# Fitting a helical minibinder to NAD(P)H-dependent oxidoreductase subunit E

This site on bacterial NAD(P)H-dependent oxidoreductase subunit E posed a problem of mixed chemistry. Its largely helical surface put aromatic and aliphatic side chains next to hydroxyl groups and charges of both signs. A binder had to cover the nonpolar parts while accommodating polar groups that would otherwise face water.

Target sequence: MINENTRKTIERFIRKFPCRDSALVPSLSLIQRENGYVSEADMEELAKILRLSEARIFSVASFYTILSLKPIGKYHIQVCSNVVCSLLDGYPLVDYIAKILGIREGETTPDGMFSLASVECLGSCGYAPALQINMEHYENLTYERIEEIVEMLRSGEVWK

Starting binder, a 92-residue minibinder: SAEAMSALGLELAQEIAALAMAFADEPDIIELLSEDVRNILQAVSDRNLRELASQFRDGAARSSGTKKRVYQSFRQDALNQLERNRLARLHH

Modelled complex:
């Protein structure tokens, strides 16, 4: 469900500028900010508000890869997709993290603790390998360090 | 396809810029829209980024005040993405 504040803002977009396509991406990003992800139900509701087809909404949402179309985990891990930033000992960092979490890229662990995504450059190329967890940057990573971080987060310890 | 993704990104960036003109005096809305533009530009080809930069330059020339500044900012975002793309190619 799209919450009341987000709905009010979307209605302002439509009222002030009636080209409904213009409000599509901003509306999706507002839903993302409020809910942490954009559900199928949210997209169906948005299609009614904007008077756009559901197919148009889904196409744009799928294109806009920063959006999470699934519930994200308590700890959302983002790995840079740039080849220089994304390798550890010659192997893709995202593939290693997917293996230790038991999920694929774009998925959330069954316990809801971790989700994994690739994103465009985090601005940390000089400190590769790097990743971001809930807006915290982790740089100069090793396999051992990554495992330590994951284990500490699973146990509920505060990590810095 | 990469071409189809770039064409959609071009269209979406143009649509957001149009919306931004209606909200040019609202900094919180402009910040939201600017973040969306920067994210979309990551999927846009160099050719279409140059086209956007040219369109935003022309929009700025037709505008004054906050609308002009918003167009100038969007143009700079397109130019920054072109530079990021150039640097990424140097690493490959």

The binder met the target mainly through its first two helices and the loop between them. All structures and outcomes here were computed, and statements about binding reflect predicted interface quality with no experiment behind them. Each mutant was made from, and compared with, the best design so far, called the parent.

## Glu26→Asp

The Glu26→Asp mutant had a predicted target affinity similar to the parent's. In the binder's connecting loop, Glu26 had formed salt bridges with target Arg12 and Lys16. Aspartate, with the same charge but one methylene fewer, reached only Arg12. The bridge to Lys16 therefore seemed dispensable. The parent was kept.

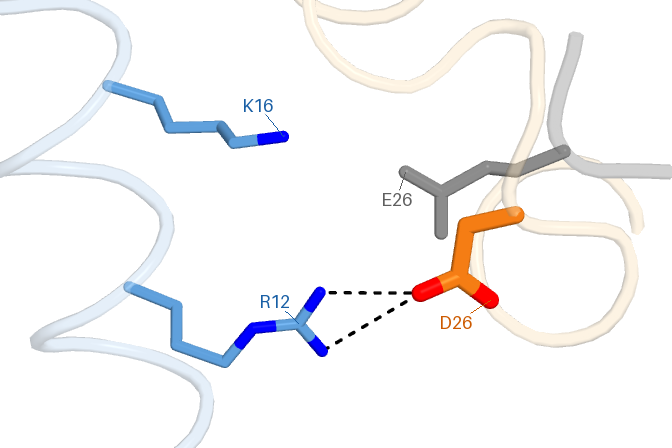
Glu26→Asp beside target Arg12 and Lys16, with the old side chain in gray, the new one in orange and target residues in blue. Throughout, dashed lines are the polar contacts of just the one model drawn; the description keeps to bonds found in a majority of the models.

## Leu8→Met

With Leu8→Met in place, predicted affinity climbed. Leu8, in the binder's first helix, had rested against target Phe63, and methionine did the same. An unbranched, flexible side chain with a polarizable sulfur may have fitted the aromatic ring better, although the unchanged contacts did not explain the gain. This mutant became the parent.

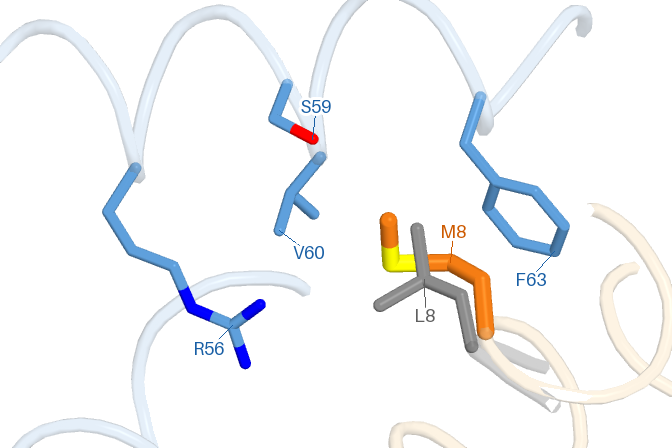
Leu8→Met with target Arg56, Ser59, Val60 and Phe63.

## Leu19→Phe

The Leu19→Phe mutant was predicted to bind less strongly than the parent. Leu19, in the first helix, had nestled among target Phe13, Phe17, Ser22 and Pro26. Phenylalanine kept these neighbors and added Ala23, while binder Met8, Asn39 and Ala43 picked up target Val60, Leu69 and Leu67, respectively.

However, binder Glu15 lost its packing and backbone hydrogen bond with target Ser22, and binder Ile16 left target Pro26. The ring was probably too bulky to fit without disturbing the helix around it, a cost that the added contacts did not repay. Leu19 stayed.

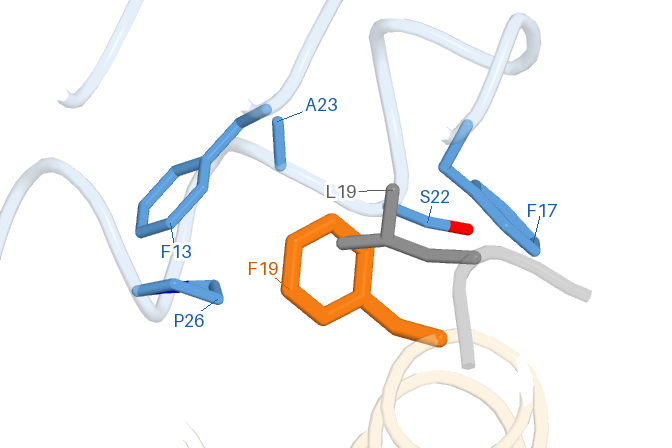
Leu19→Phe among target Phe13, Phe17, Ser22, Ala23 and Pro26.

## Ile40→Ser

Ile40→Ser severely undermined the modelled interaction. From the binder's second helix, Ile40 had lain against target Val25, Phe63 and Tyr64, whereas serine made no lasting contact. Binder Leu12 gained contact with Tyr64, but the hydrogen bond from binder Asp36 to that tyrosine disappeared. So did the Glu15 backbone bond to target Ser22 and the Ile16 contact with target Pro26. A small polar side chain presumably left the hydrophobic patch underfilled and loosened its surroundings. The mutation was dropped.

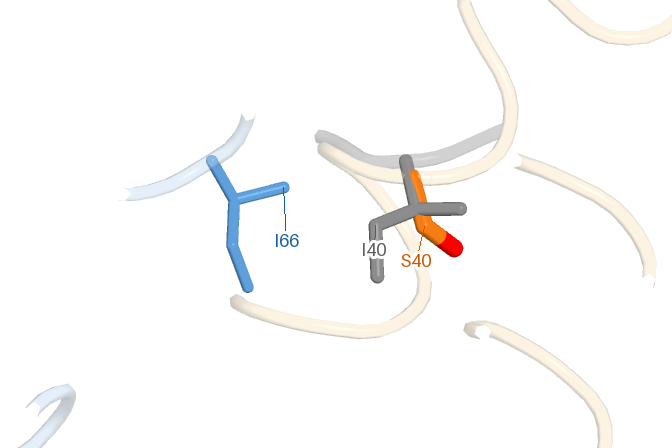
Ile40→Ser near target Ile66, with the parent laid onto the mutant's pose.

## Phe23→Val

The Phe23→Val substitution reduced predicted affinity for the target. Late in the first helix, Phe23 had packed against target Arg12, Phe13 and Lys16. Valine touched Lys16 and Phe17 instead, and the binder shifted on the target.

New interactions appeared nearby, including a salt bridge from binder Asp28 to target Arg12. Farther away, binder Glu11 lost its salt bridge to target Arg56, and binder Leu12 lost target Val60. The broad ring had likely helped set the pose by covering Phe13 and the aliphatic stems of the basic residues. Phe23 was retained.

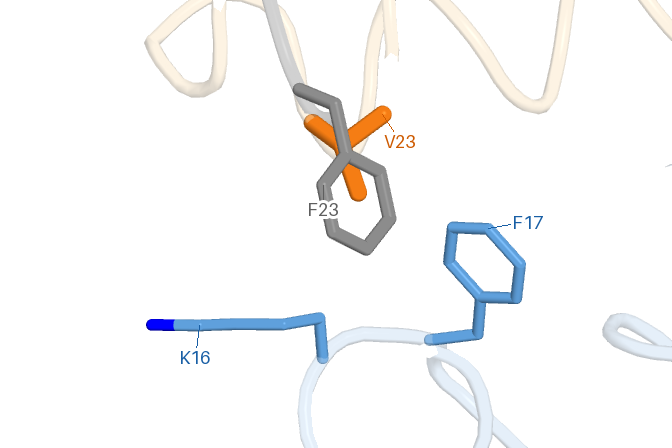
Phe23→Val with target Lys16 and Phe17, the parent superimposed on the mutant's pose.

## Glu35→Asp

For the Glu35→Asp mutant, computed affinity was about level with the parent's. Glu35, in the second helix, had paired with target Arg33, and aspartate maintained that salt bridge. The long, flexible arginine could apparently meet a carboxylate at either distance. The parent was unchanged.

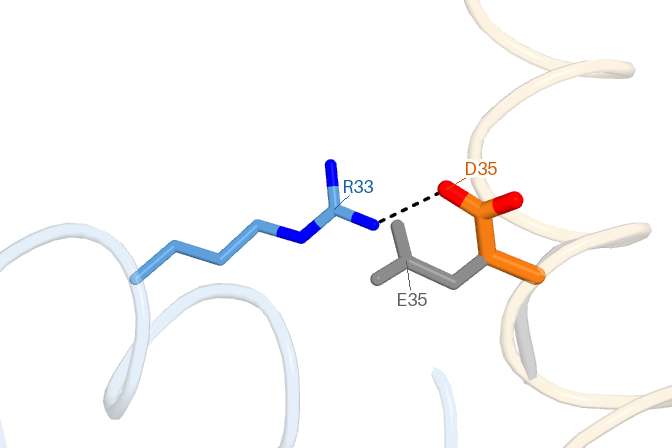
Glu35→Asp opposite target Arg33, with the parent laid onto the mutant's pose.

## Asp36→Met

When Asp36→Met was made, predicted affinity fell sharply. Asp36, in the second helix, had hydrogen-bonded to target Ser29 and Tyr64 while lying against Val25 and Tyr64. The mutant could not be placed on the target with confidence, so its contacts were unknown. Methionine was longer and a poor partner for hydroxyl groups, and either property could have been responsible. Asp36 stayed.

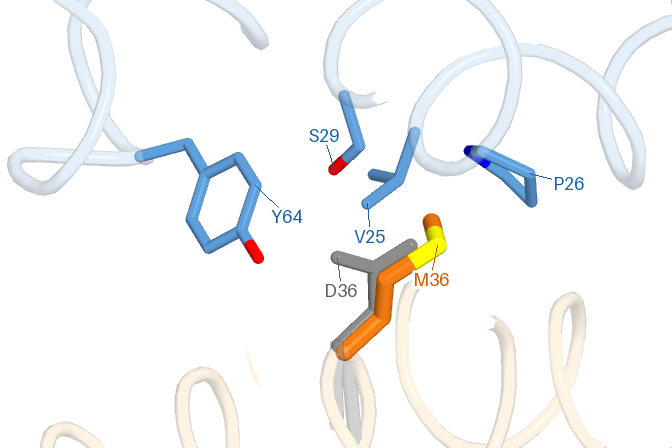
Asp36→Met with target Val25, Pro26, Ser29 and Tyr64, the mutant laid onto the parent's pose.

## Leu33→Tyr

The Leu33→Tyr mutant was expected to bind far less strongly than the parent. Leu33, about a turn before Asp36 in the second helix, had sat against target Pro26. With tyrosine, no reliable binding arrangement emerged. A rigid phenol may have been too large for the space over the proline, or its hydroxyl may have lacked a partner. The mutation was discarded.

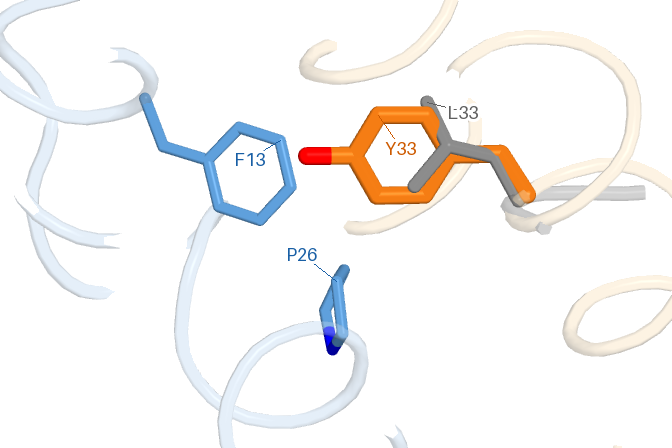
Leu33→Tyr near target Phe13 and Pro26, with the mutant superimposed on the parent's pose.

## Leu12→Val

Leu12→Val weakened the predicted interaction. From the first helix, Leu12 had spanned target Val25, Val60 and Phe63, but the shorter valine reached only Val25. In the second helix, binder Asp36 and Ile40 both lost contact with target Val25, and Asp36 also lost its hydrogen bond to target Tyr64. This suggested that the position needed reach as well as hydrophobicity, and that the two helices depended on each other to cover the patch. Leu12 was kept.

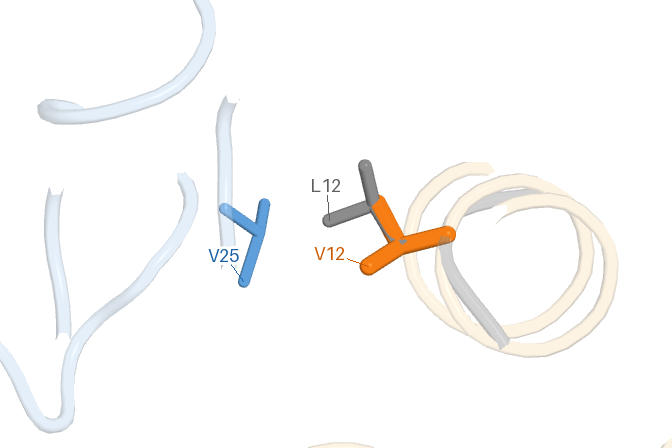
Leu12→Val beside target Val25, with the parent laid onto the mutant's pose.

## Asp36→Ala

The Asp36→Ala substitution greatly reduced predicted affinity. Alanine only grazed target Val25, Pro26 and Ser29, and could not replace the aspartate's hydrogen bonds to Ser29 and Tyr64. The binder moved, gaining contacts such as its Leu32 against target Phe13. Meanwhile its Leu12 traded target Val60 and Phe63 for Tyr64, and its Glu11 separated from target Arg56.

Since alanine was small, crowding could not explain both this result and the methionine one. Loss of the hydrogen-bonding carboxylate was the likelier shared cause. The parent stood.

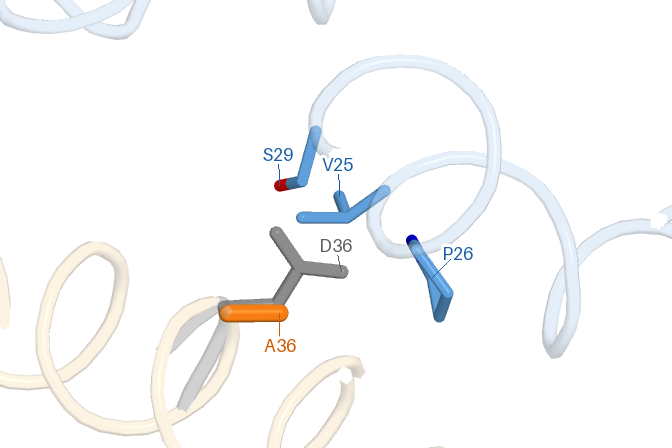
Asp36→Ala with target Val25, Pro26 and Ser29, the parent superimposed on the mutant's pose.

## Glu26→Asp in the Met8 background

Made in the parent that carried Met8, the Glu26→Asp mutant again had similar predicted affinity. The loop aspartate held target Arg12 and let go of Lys16, as before. Binder Glu15 also lost its backbone hydrogen bond to target Ser22 without evident cost, so that loss alone probably did not explain the Leu19→Phe and Ile40→Ser results. Glu26 remained.

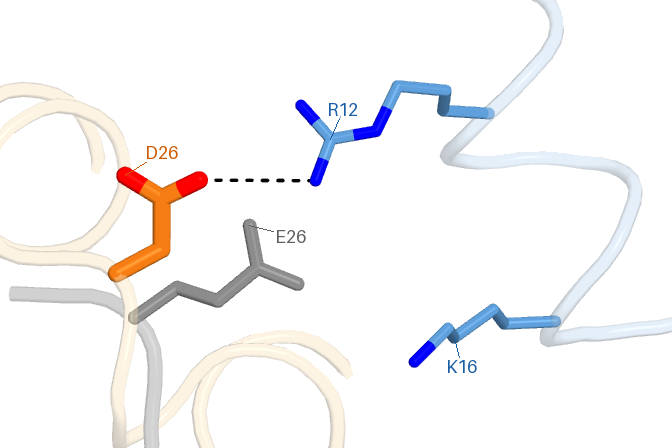
Glu26→Asp in the Met8 background, beside target Arg12 and Lys16.

## Ile29→Val

With Ile29→Val, computed affinity was essentially preserved. Ile29, early in the second helix, had touched target Phe13, and valine still did so. The carbon that was removed seemed to contribute little, in contrast to the shortening at binder position 12, where target neighbors were lost. The mutation was not carried forward.

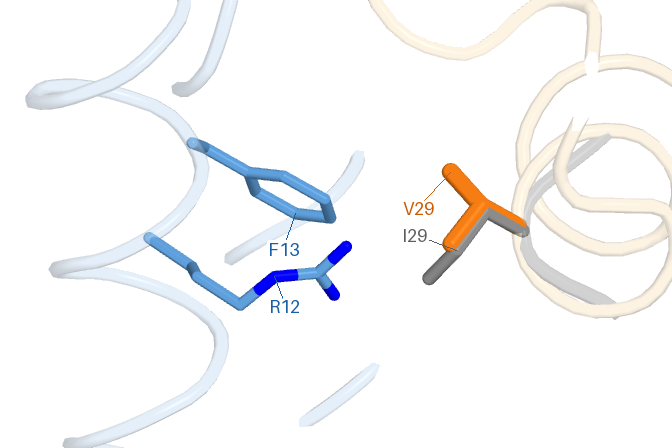
Ile29→Val near target Arg12 and Phe13, with the parent laid onto the mutant's pose.

## Glu15→His

The Glu15→His mutant was predicted to bind much more strongly than the parent. Glu15, in the first helix, had packed against target Asp21 and Ser22 and made hydrogen bonds to Ser22, including a backbone bond. In doing so, it had held its negative charge close to that of Asp21.

Histidine preserved the packing and hydrogen bonds without the like-charge pairing. Relief of repulsion by a mostly neutral, polar ring was the most plausible explanation. Binder Ile16 lost contact with target Pro26, evidently an affordable loss. This mutant became the parent.

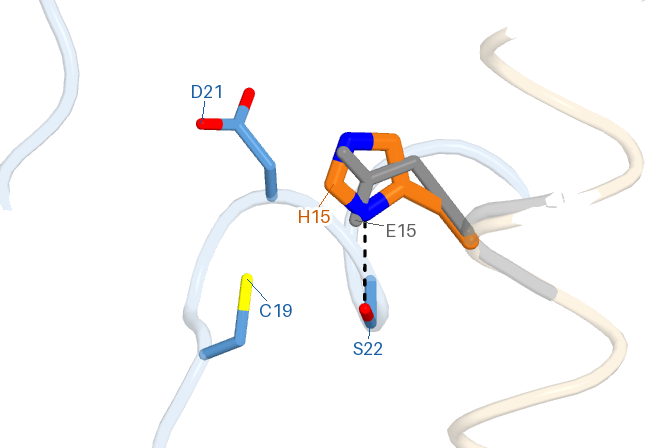
Glu15→His with target Cys19, Asp21 and Ser22.

## Asp36→Phe

Asp36→Phe badly disrupted the modelled interaction. The aspartate's bonds to target Ser29 and Tyr64 were unavailable to a phenyl ring, and the mutant gave no trustworthy pose. Bulk may have added to the penalty, but the common feature of methionine, alanine and phenylalanine was their inability to stand in for the carboxylate. Asp36 was retained.

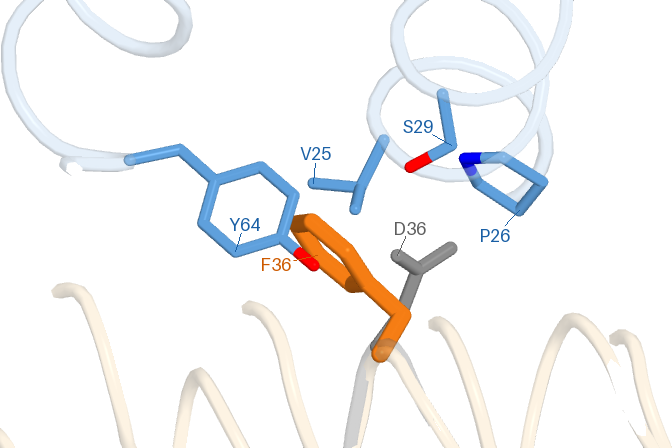
Asp36→Phe with target Val25, Pro26, Ser29 and Tyr64, the mutant laid onto the parent's pose.

## Leu19→Glu

The Leu19→Glu substitution steeply lowered predicted affinity. Leucine had occupied the mostly nonpolar space between target Phe13, Phe17, Ser22 and Pro26, and the glutamate mutant could not be confidently positioned. Burying a charge there would probably have cost hydration with little in return. Together with the phenylalanine result, this pointed to a site selective for both size and nonpolar character. Leu19 stayed.

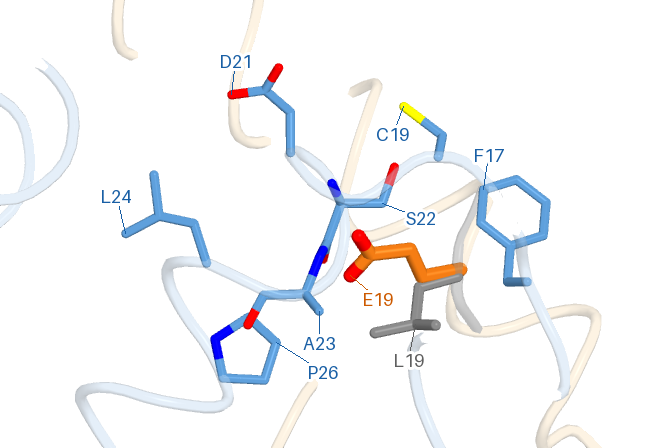
Leu19→Glu near target Phe17, Asp21, Ser22 and Pro26, with the mutant superimposed on the parent's pose.

## The resulting design

The best design overall carried Leu8→Met/Glu15→His. Its interface was modelled with confidence, and its predicted binding was far better than that of the starting binder.

Final sequence: SAEAMSAMGLELAQHIAALAMAFADEPDIIELLSEDVRNILQAVSDRNLRELASQFRDGAARSSGTKKRVYQSFRQDALNQLERNRLARLHH

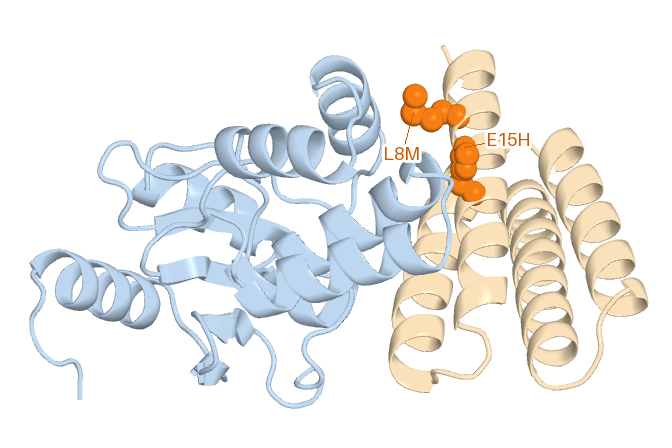
The whole final complex, with the target in pale blue, the binder in pale orange and the side chains that differ from the start as orange spheres.

## What the target wanted from a binder

The predictions favored well-fitted hydrophobic side chains over two target patches. Around target Val25, Val60, Phe63 and Tyr64, these were binder Leu12 and Ile40, with methionine preferred to leucine at position 8. Around target Phe13, Phe17 and Pro26, they were binder Leu19, Phe23 and Leu33. Smaller residues at binder positions 12, 23 and 40 were disfavored, as were aromatic rings at 19 and 33 and a negative charge at 19.

Among polar positions, the predictions favored binder Asp36 facing the hydroxyls of target Ser29 and Tyr64 over every nonpolar replacement tried. At binder position 15 they favored histidine, which bonded to target Ser22 without placing an acid beside Asp21. Conservative shortening at binder positions 26, 29 and 35 was tolerated, provided, it seemed, that the side chains still reached target Arg12, Phe13 and Arg33, respectively.